# Shaping a minibinder against a DUF4333 domain-containing protein

A methionine stands out on the target's surface, on a short helix that mixes hydrophobic and acidic side chains. The target is a DUF4333 domain-containing protein from an Acidimicrobiaceae bacterium, possibly a single domain of it, and the design is a 73-residue minibinder. Nothing here is measured: structures are computed, and each mutation's effect is inferred from how a model rates the interface.

Target sequence: MTILMAILLLASGCGSKPAFKDEVAKIIHGRCVVALEQQADSVASLLEAELSIADACTCAVDLVAENYEVIDLTMMGDETMDIVLTNAGRTCTDRLTG

Starting binder: HSRRRRRRIIRRLLRRYRRFRGLRRFTRDNFRLLKLVLRQQGFRGREIDDIIKEFFEEIGLDHPEFFREFHLD

Predicted complex (target, then binder):
Amino acid sequence: MTILMAILLLASGCGSKPAFKDEVAKIIHGRCVVALEQQADSVASLLEAELSIADACTCAVDLVAENYEVIDLTMMGDETMDIVLTNAGRTCTDRLTG
Amino acid sequence: HSRRRRRRIIRRLLRRYRRFRGLRRFTRDNFRLLKLVLRQQGFRGREIDDIIKEFFEEIGLDHPEFFREFHLD
Repeated sequence: MTILMAILLLASGCGSKPAFKDEVAKIIHGRCVVALEQQADSVASLLEAELSIADACTCAVDLVAENYEVIDLTMMGDETMDIVLTNAGRTCTDRLTG
Repeated sequence: HSRRRRRRIIRRLLRRYRRFRGLRRFTRDNFRLLKLVLRQQGFRGREIDDIIKEFFEEIGLDHPEFFREFHLD
């Protein structure tokens, strides 16, 4: 019991791989929030469902990861990234509220 | 061979750069993401800096002040 729980905690706290995912996810999530909050229909739908823009953007980060590698993100300009994240955020809003 | 791996990753970076119609400026976020990708591929700190420098030279992106500023991890 105790040894198993300690192993799980060590794996969860294992250094660079979770930090890599978290740091990339944090960057993309932050940009998604800025992009999606400008979409009035999405904001209204989320509010009606008692969900936050942040909730939709958590979904959007995963959706972006399905369609793009991190190496792709390194090369996106601001306009392209905003379009991609707006589309992902709207898709996720529809999924969460539909 | 590390040289073969380096050439392969630079070719991948160039392919992505061309596909996304060119990053005109590397921002702090782009630079951090690029370093994270290279670290995930198993490159070490100095190798990472050398790869990024070679990539910048290949695309003609002149950010010497920006590169020096973000040389640190």

That methionine is target M75, initially surrounded by binder L13, R16, Y17, F20, F26 and F55. The binder's first helix also pairs arginines with target E69 and D72, while its second lies across target V24, I27, V70 and T74. Each trial alters the parent sequence, meaning the best design so far, and is compared with it.

## 1. L34Y

What happens when L34Y puts an aromatic ring on the binder's second helix?

Prediction: The variant scores below the parent sequence, so L34 stays. The leucine rests against target T74. With tyrosine, the model cannot place the binder reliably, so crowding by the larger ring is only a possible explanation.

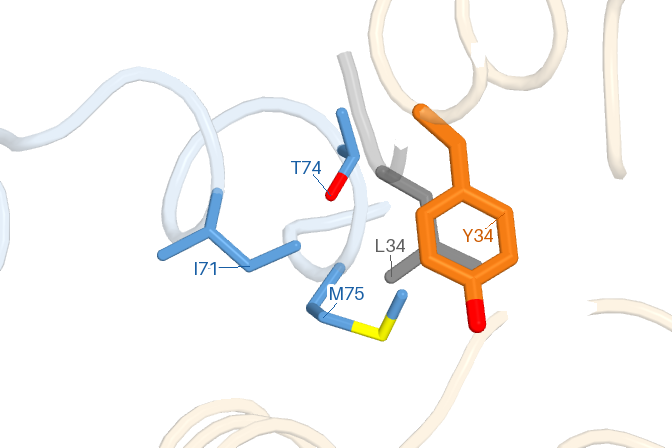
L34Y near target I71, T74 and M75, with the old side chain gray, the new one orange and target residues blue. Each close-up shows one of several predicted models, with close polar atoms joined by dashes; the discussion ignores those that don't recur across predictions.

## 2. V37F

How does a ring fare one turn along that helix, with V37F?

Prediction: Computed binding goes up sharply, and V37F is carried forward. Both side chains meet target V70 and I71, so phenylalanine probably covers the same hydrophobic patch more fully. The gain comes even though binder F20 loses touch with target Y68.

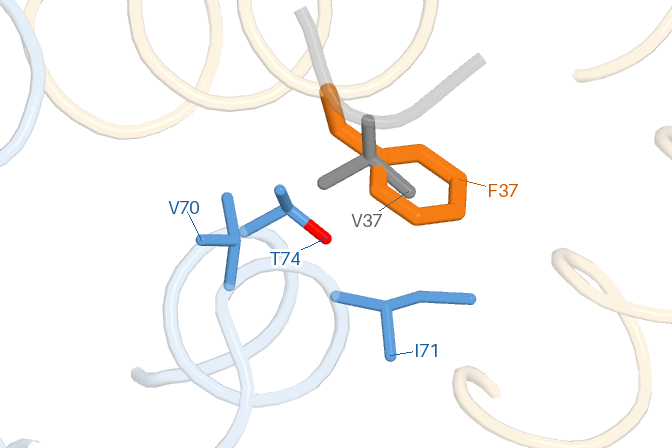
V37F beside target V70, I71 and T74.

## 3. L23V, F26P and R32W

What follows from combining the loop mutations L23V and F26P with R32W in the second helix?

Prediction: This design is less likely to bind, by the model, and is dropped. Binder position 23 still touches target M75, and position 32 still touches target I27, but proline gives up the contact F26 makes with M75. That loss is a plausible cause, although the three mutations cannot be judged separately.

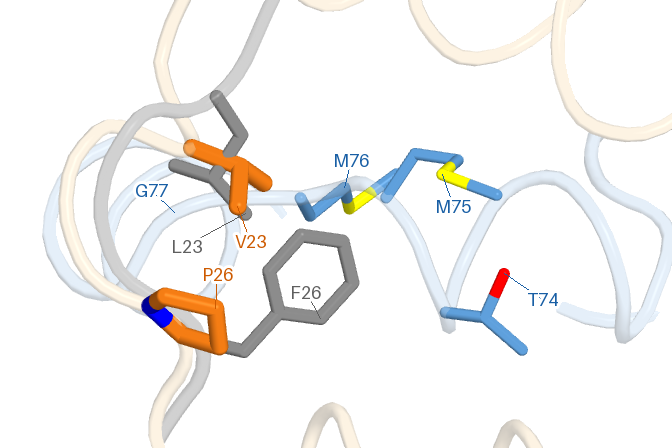
L23V and F26P with target T74, M75, M76 and G77.

## 4. R16F

Binder R16 faces both acidic and hydrophobic residues, so what does R16F do?

Prediction: The mutation is predicted to be damaging, and R16 remains. Phenylalanine lies against target I71 and M75 but cannot make the arginine's salt bridges to target E69 and D72. Losing them probably matters, though other contacts also shift, with binder F37 leaving target V70, for example.

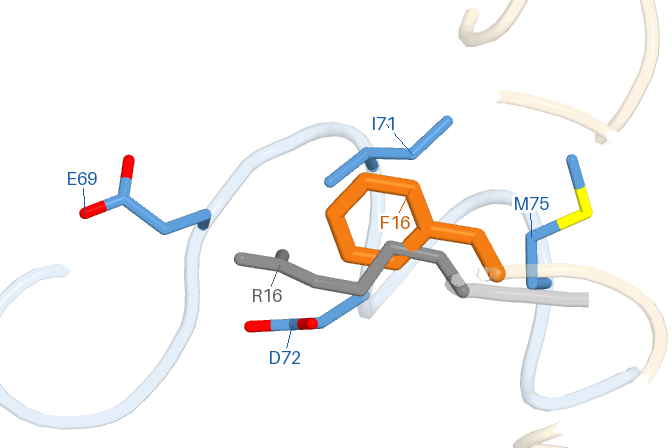
R16F among target E69, I71, D72 and M75.

## 5. F20R

And what of the opposite exchange, F20R, a turn further along the first helix?

Prediction: The variant is predicted to bind better and becomes the parent sequence. Phenylalanine sits against target D72, M75 and M76, whereas arginine only grazes M75. These contacts do not explain the gain, though a positive charge may suit the acidic surroundings.

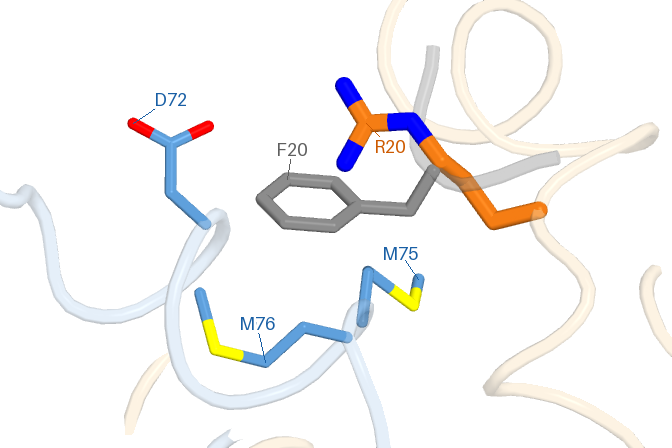
F20R next to target D72, M75 and M76.

## 6. R25N, L33Y and F37M

Suppose R25N in the loop joins L33Y and F37M in the second helix: what then?

Prediction: Computed binding goes down steeply, and none of these mutations is kept. In the parent sequence, binder R25 shares a backbone hydrogen bond with target D78, L33 nestles among target V24, I27, T74 and M81, and F37 meets target I71. The variant has no dependable bound arrangement. Disturbed hydrophobic packing may be responsible, but no single mutation can be blamed.

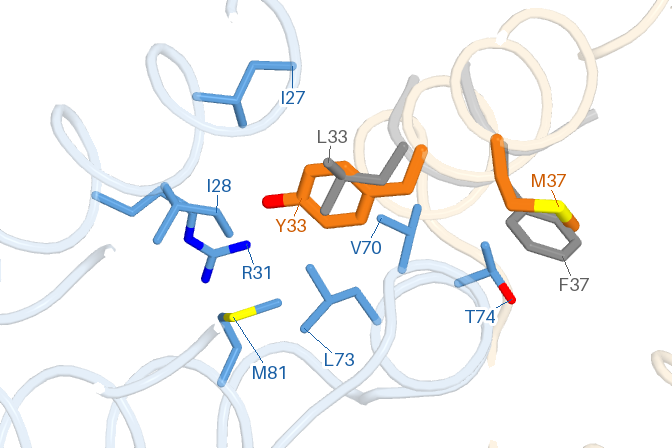
L33Y and F37M with target residues including I27, V70, L73, T74 and M81.

## 7. G45D

Does it matter if G45D places an acid in a binder loop?

Prediction: The mutation is predicted to be tolerated, with essentially no change, and is not adopted. Neither residue holds a lasting contact with the target, which fits that result.

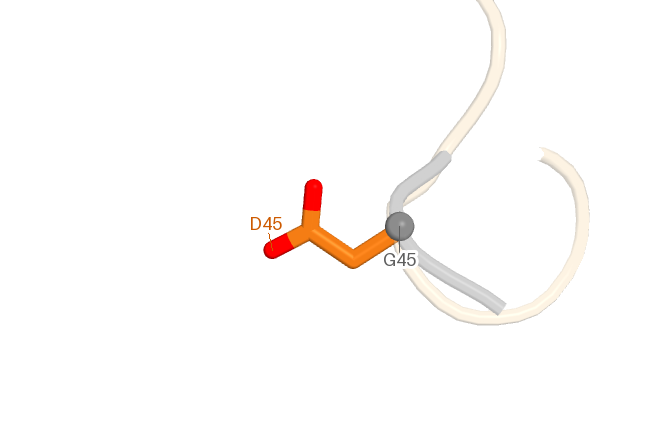
G45D, with the old binder laid onto the new pose and no target residue near enough to draw.

## 8. Q40E

What does Q40E do on the second helix, near a target lysine?

Prediction: The variant scores about level with the parent sequence, which stays as it is. Glutamine and glutamate both lean against target K21. No salt bridge appears, a reminder that neighbouring opposite charges need not pair up.

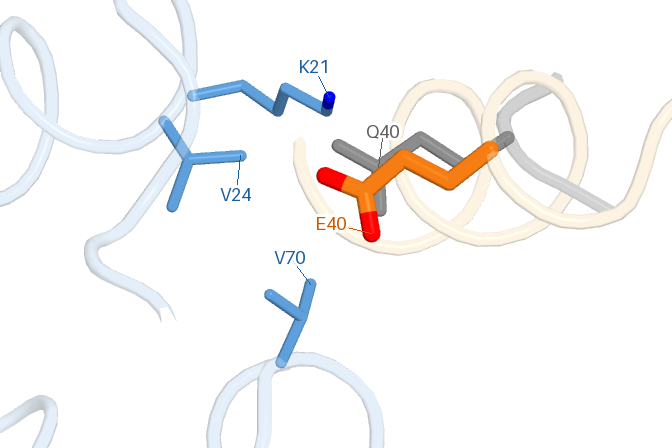
Q40E near target K21, V24 and V70.

## 9. R21G, R39E and Q40E

What if Q40E comes with its neighbour R39E and the loop mutation R21G?

Prediction: The combination is predicted to be advantageous, and all three mutations are carried forward. Binder position 21 has no stable target contact before or after, and position 40 stays against target K21. Where R39 brushes target E23, E39 brings a like charge close, which would ordinarily be unfavorable.

Elsewhere, binder N30 gains a hydrogen bond to the backbone of target L73 and a contact with T74. The binder may therefore sit more snugly, but the credit belongs to the set.

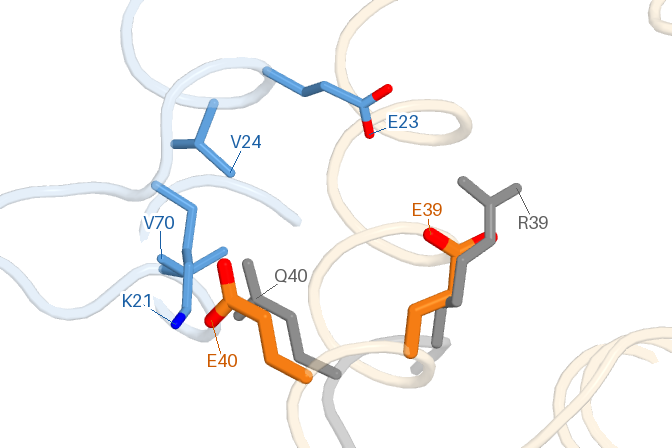
Q40E and R39E with target K21, E23, V24 and V70.

## 10. F66L

How does the design respond to F66L, in its fourth helix?

Prediction: It scores above the parent sequence, so L66 is kept. Neither side chain consistently reaches the target, and the contacts offer no explanation. An effect on the binder's own fold is possible.

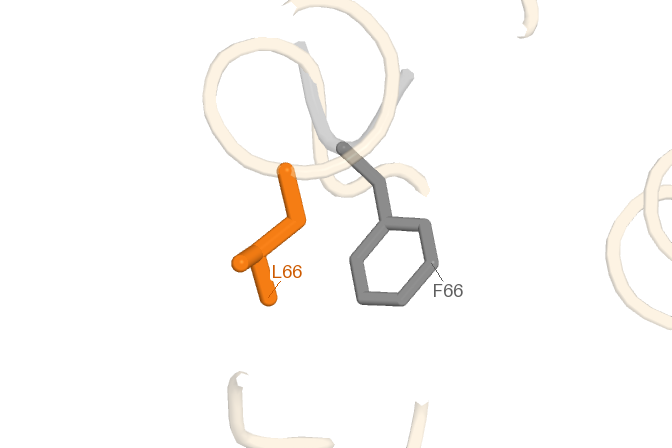
F66L, with no target residue close enough to be shown.

## 11. R16L

What does an aliphatic side chain do on the first helix, with R16L?

Prediction: The variant is predicted to bind far worse and is set aside. Leucine preserves the contacts with target I71 and M75 but loses the salt bridges to E69 and D72, while binder E39 comes close to the like-charged target E23. Since phenylalanine also does worse here, the arginine's charge seems to supply something that hydrophobic contact cannot.

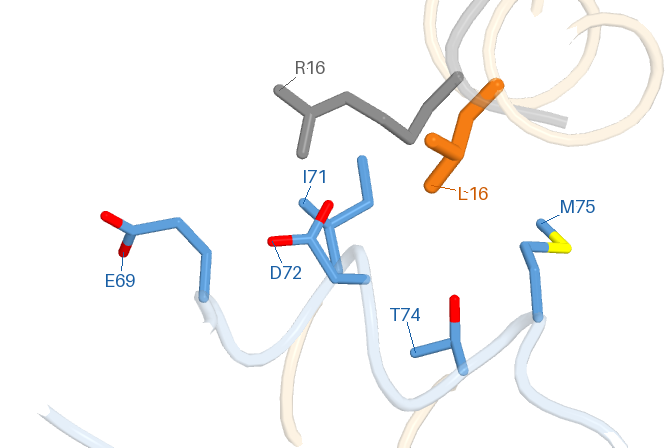
R16L facing target E69, I71, D72, T74 and M75.

## 12. N30L

What comes of N30L, which trades an amide on the second helix for a hydrocarbon of similar size?

Prediction: Computed binding goes down, and N30 is retained. Asparagine hydrogen-bonds to the backbone of target L73, T74 and M76, where the short helix ends. Leucine touches target T74, G77 and D78, but its side chain cannot form such bonds. Several surrounding contacts rearrange too, yet leaving that backbone without its polar partner is the likeliest cost.

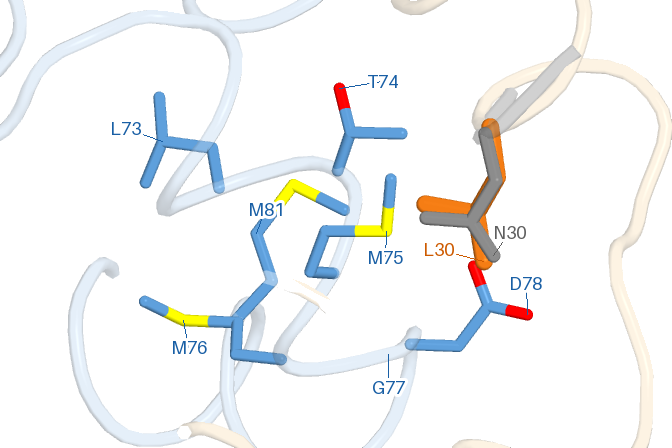
N30L alongside target L73 through D78, and M81.

## 13. L34I

Does the position of a side-chain branch matter, as in L34I?

Prediction: The variant is about as likely to bind, by the model, and the parent sequence stands. Isoleucine meets target T74 as leucine does, with some reshuffling nearby. Their shared size and hydrophobicity probably make them interchangeable here.

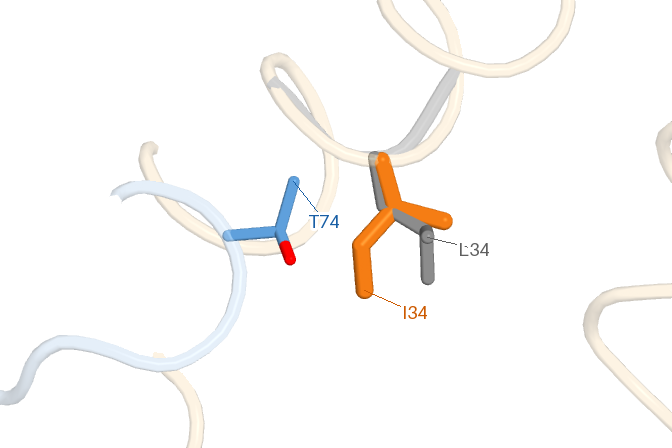
L34I beside target T74.

## 14. R20Y

Tyrosine offers both a ring and a hydroxyl, so how does R20Y fare on the first helix?

Prediction: It scores below the parent sequence and is not kept. In the parent, R20 now forms a salt bridge with target D72. Tyrosine substitutes a hydrogen bond and adds contacts with target M75 and M76, while losses elsewhere include the bridge from binder R16 to target E69. With both phenylalanine and tyrosine trailing arginine, charge appears more useful here than aromatic surface.

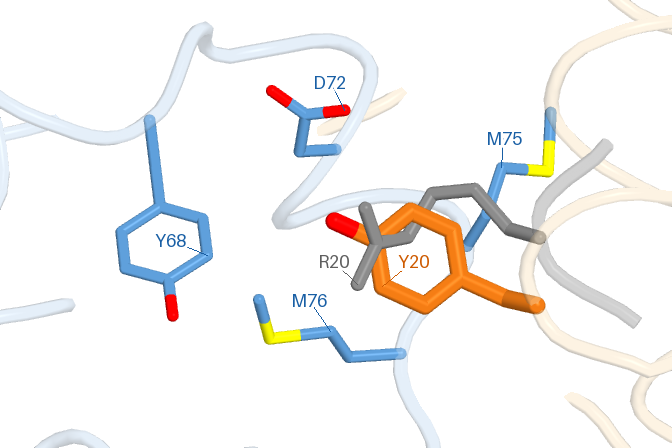
R20Y with target Y68, D72, M75 and M76.

## 15. T27R

What happens when T27R adds a positive charge to the loop before the second helix?

Prediction: Computed binding holds roughly steady, so T27 stays. Threonine just skims target D78, whereas arginine forms a salt bridge with it. Binder N30 meanwhile loses its hydrogen bond to target L73. The two effects may cancel, or the new bridge may simply be worth little.

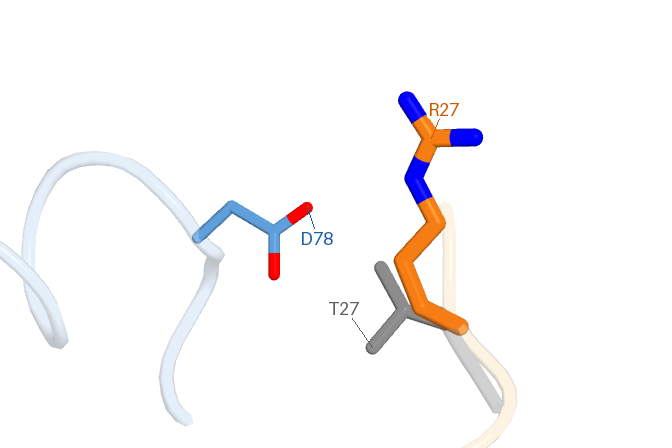
T27R near target D78.

## 16. L34A

How does the second helix respond when L34A shortens a side chain to a methyl group?

Prediction: The design is much less likely to bind, by the model, and L34 remains. Alanine hardly reaches target T74, and binder N30 loses both its packing against T74 and its hydrogen bond to L73. With tyrosine also worse and isoleucine tolerated, this position seems to need a medium-sized aliphatic side chain.

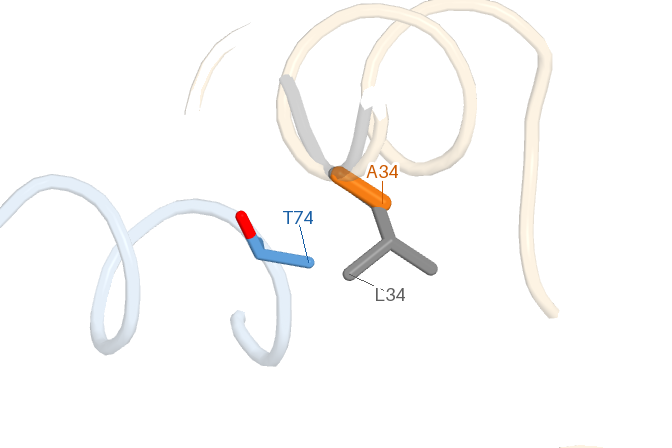
L34A next to target T74.

## What this target wants

The best design carries F20R, R21G, V37F, R39E, Q40E and F66L. It is predicted to bind far better than the starting binder, and its interface is modelled with confidence.

Final binder: HSRRRRRRIIRRLLRRYRRRGGLRRFTRDNFRLLKLFLEEQGFRGREIDDIIKEFFEEIGLDHPELFREFHLD

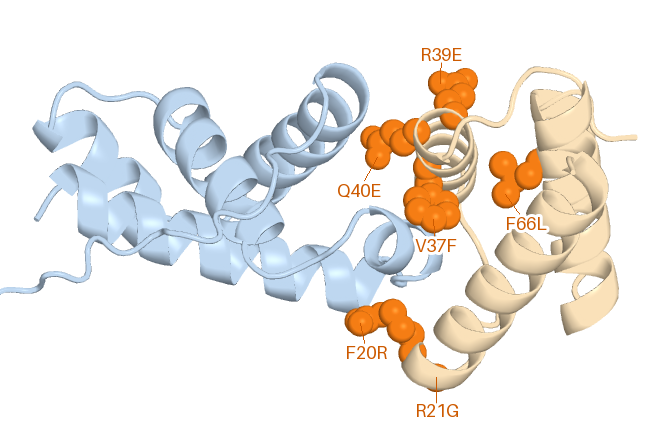
The final complex, with the target pale blue, the binder pale orange and side chains that differ from the start as orange spheres.

The predictions favor a hydrophobic center. Binder L13, Y17, L23, F26 and F55 gather around target M75, while L33 and L36 cover the region around target V24. Phenylalanine is much preferred to valine at binder position 37, over target V70 and I71, and leucine or isoleucine suits position 34, against T74.

Around that center, they favor specific polar partners: arginines at binder positions 16 and 20, which join the untested R12 in pairing with target E69 and D72, and asparagine at position 30 for the target's backbone. The set of R21G, R39E and Q40E is also favored, as is F66L, for reasons their own contacts leave unclear.

They argue against swapping R16 or N30 for hydrophobic side chains, placing a ring at position 20, and putting alanine or tyrosine at position 34. The combinations that alter F26, or L33 and F37, also score lower. An added charge opposite target K21 or D78 brings no predicted gain on its own.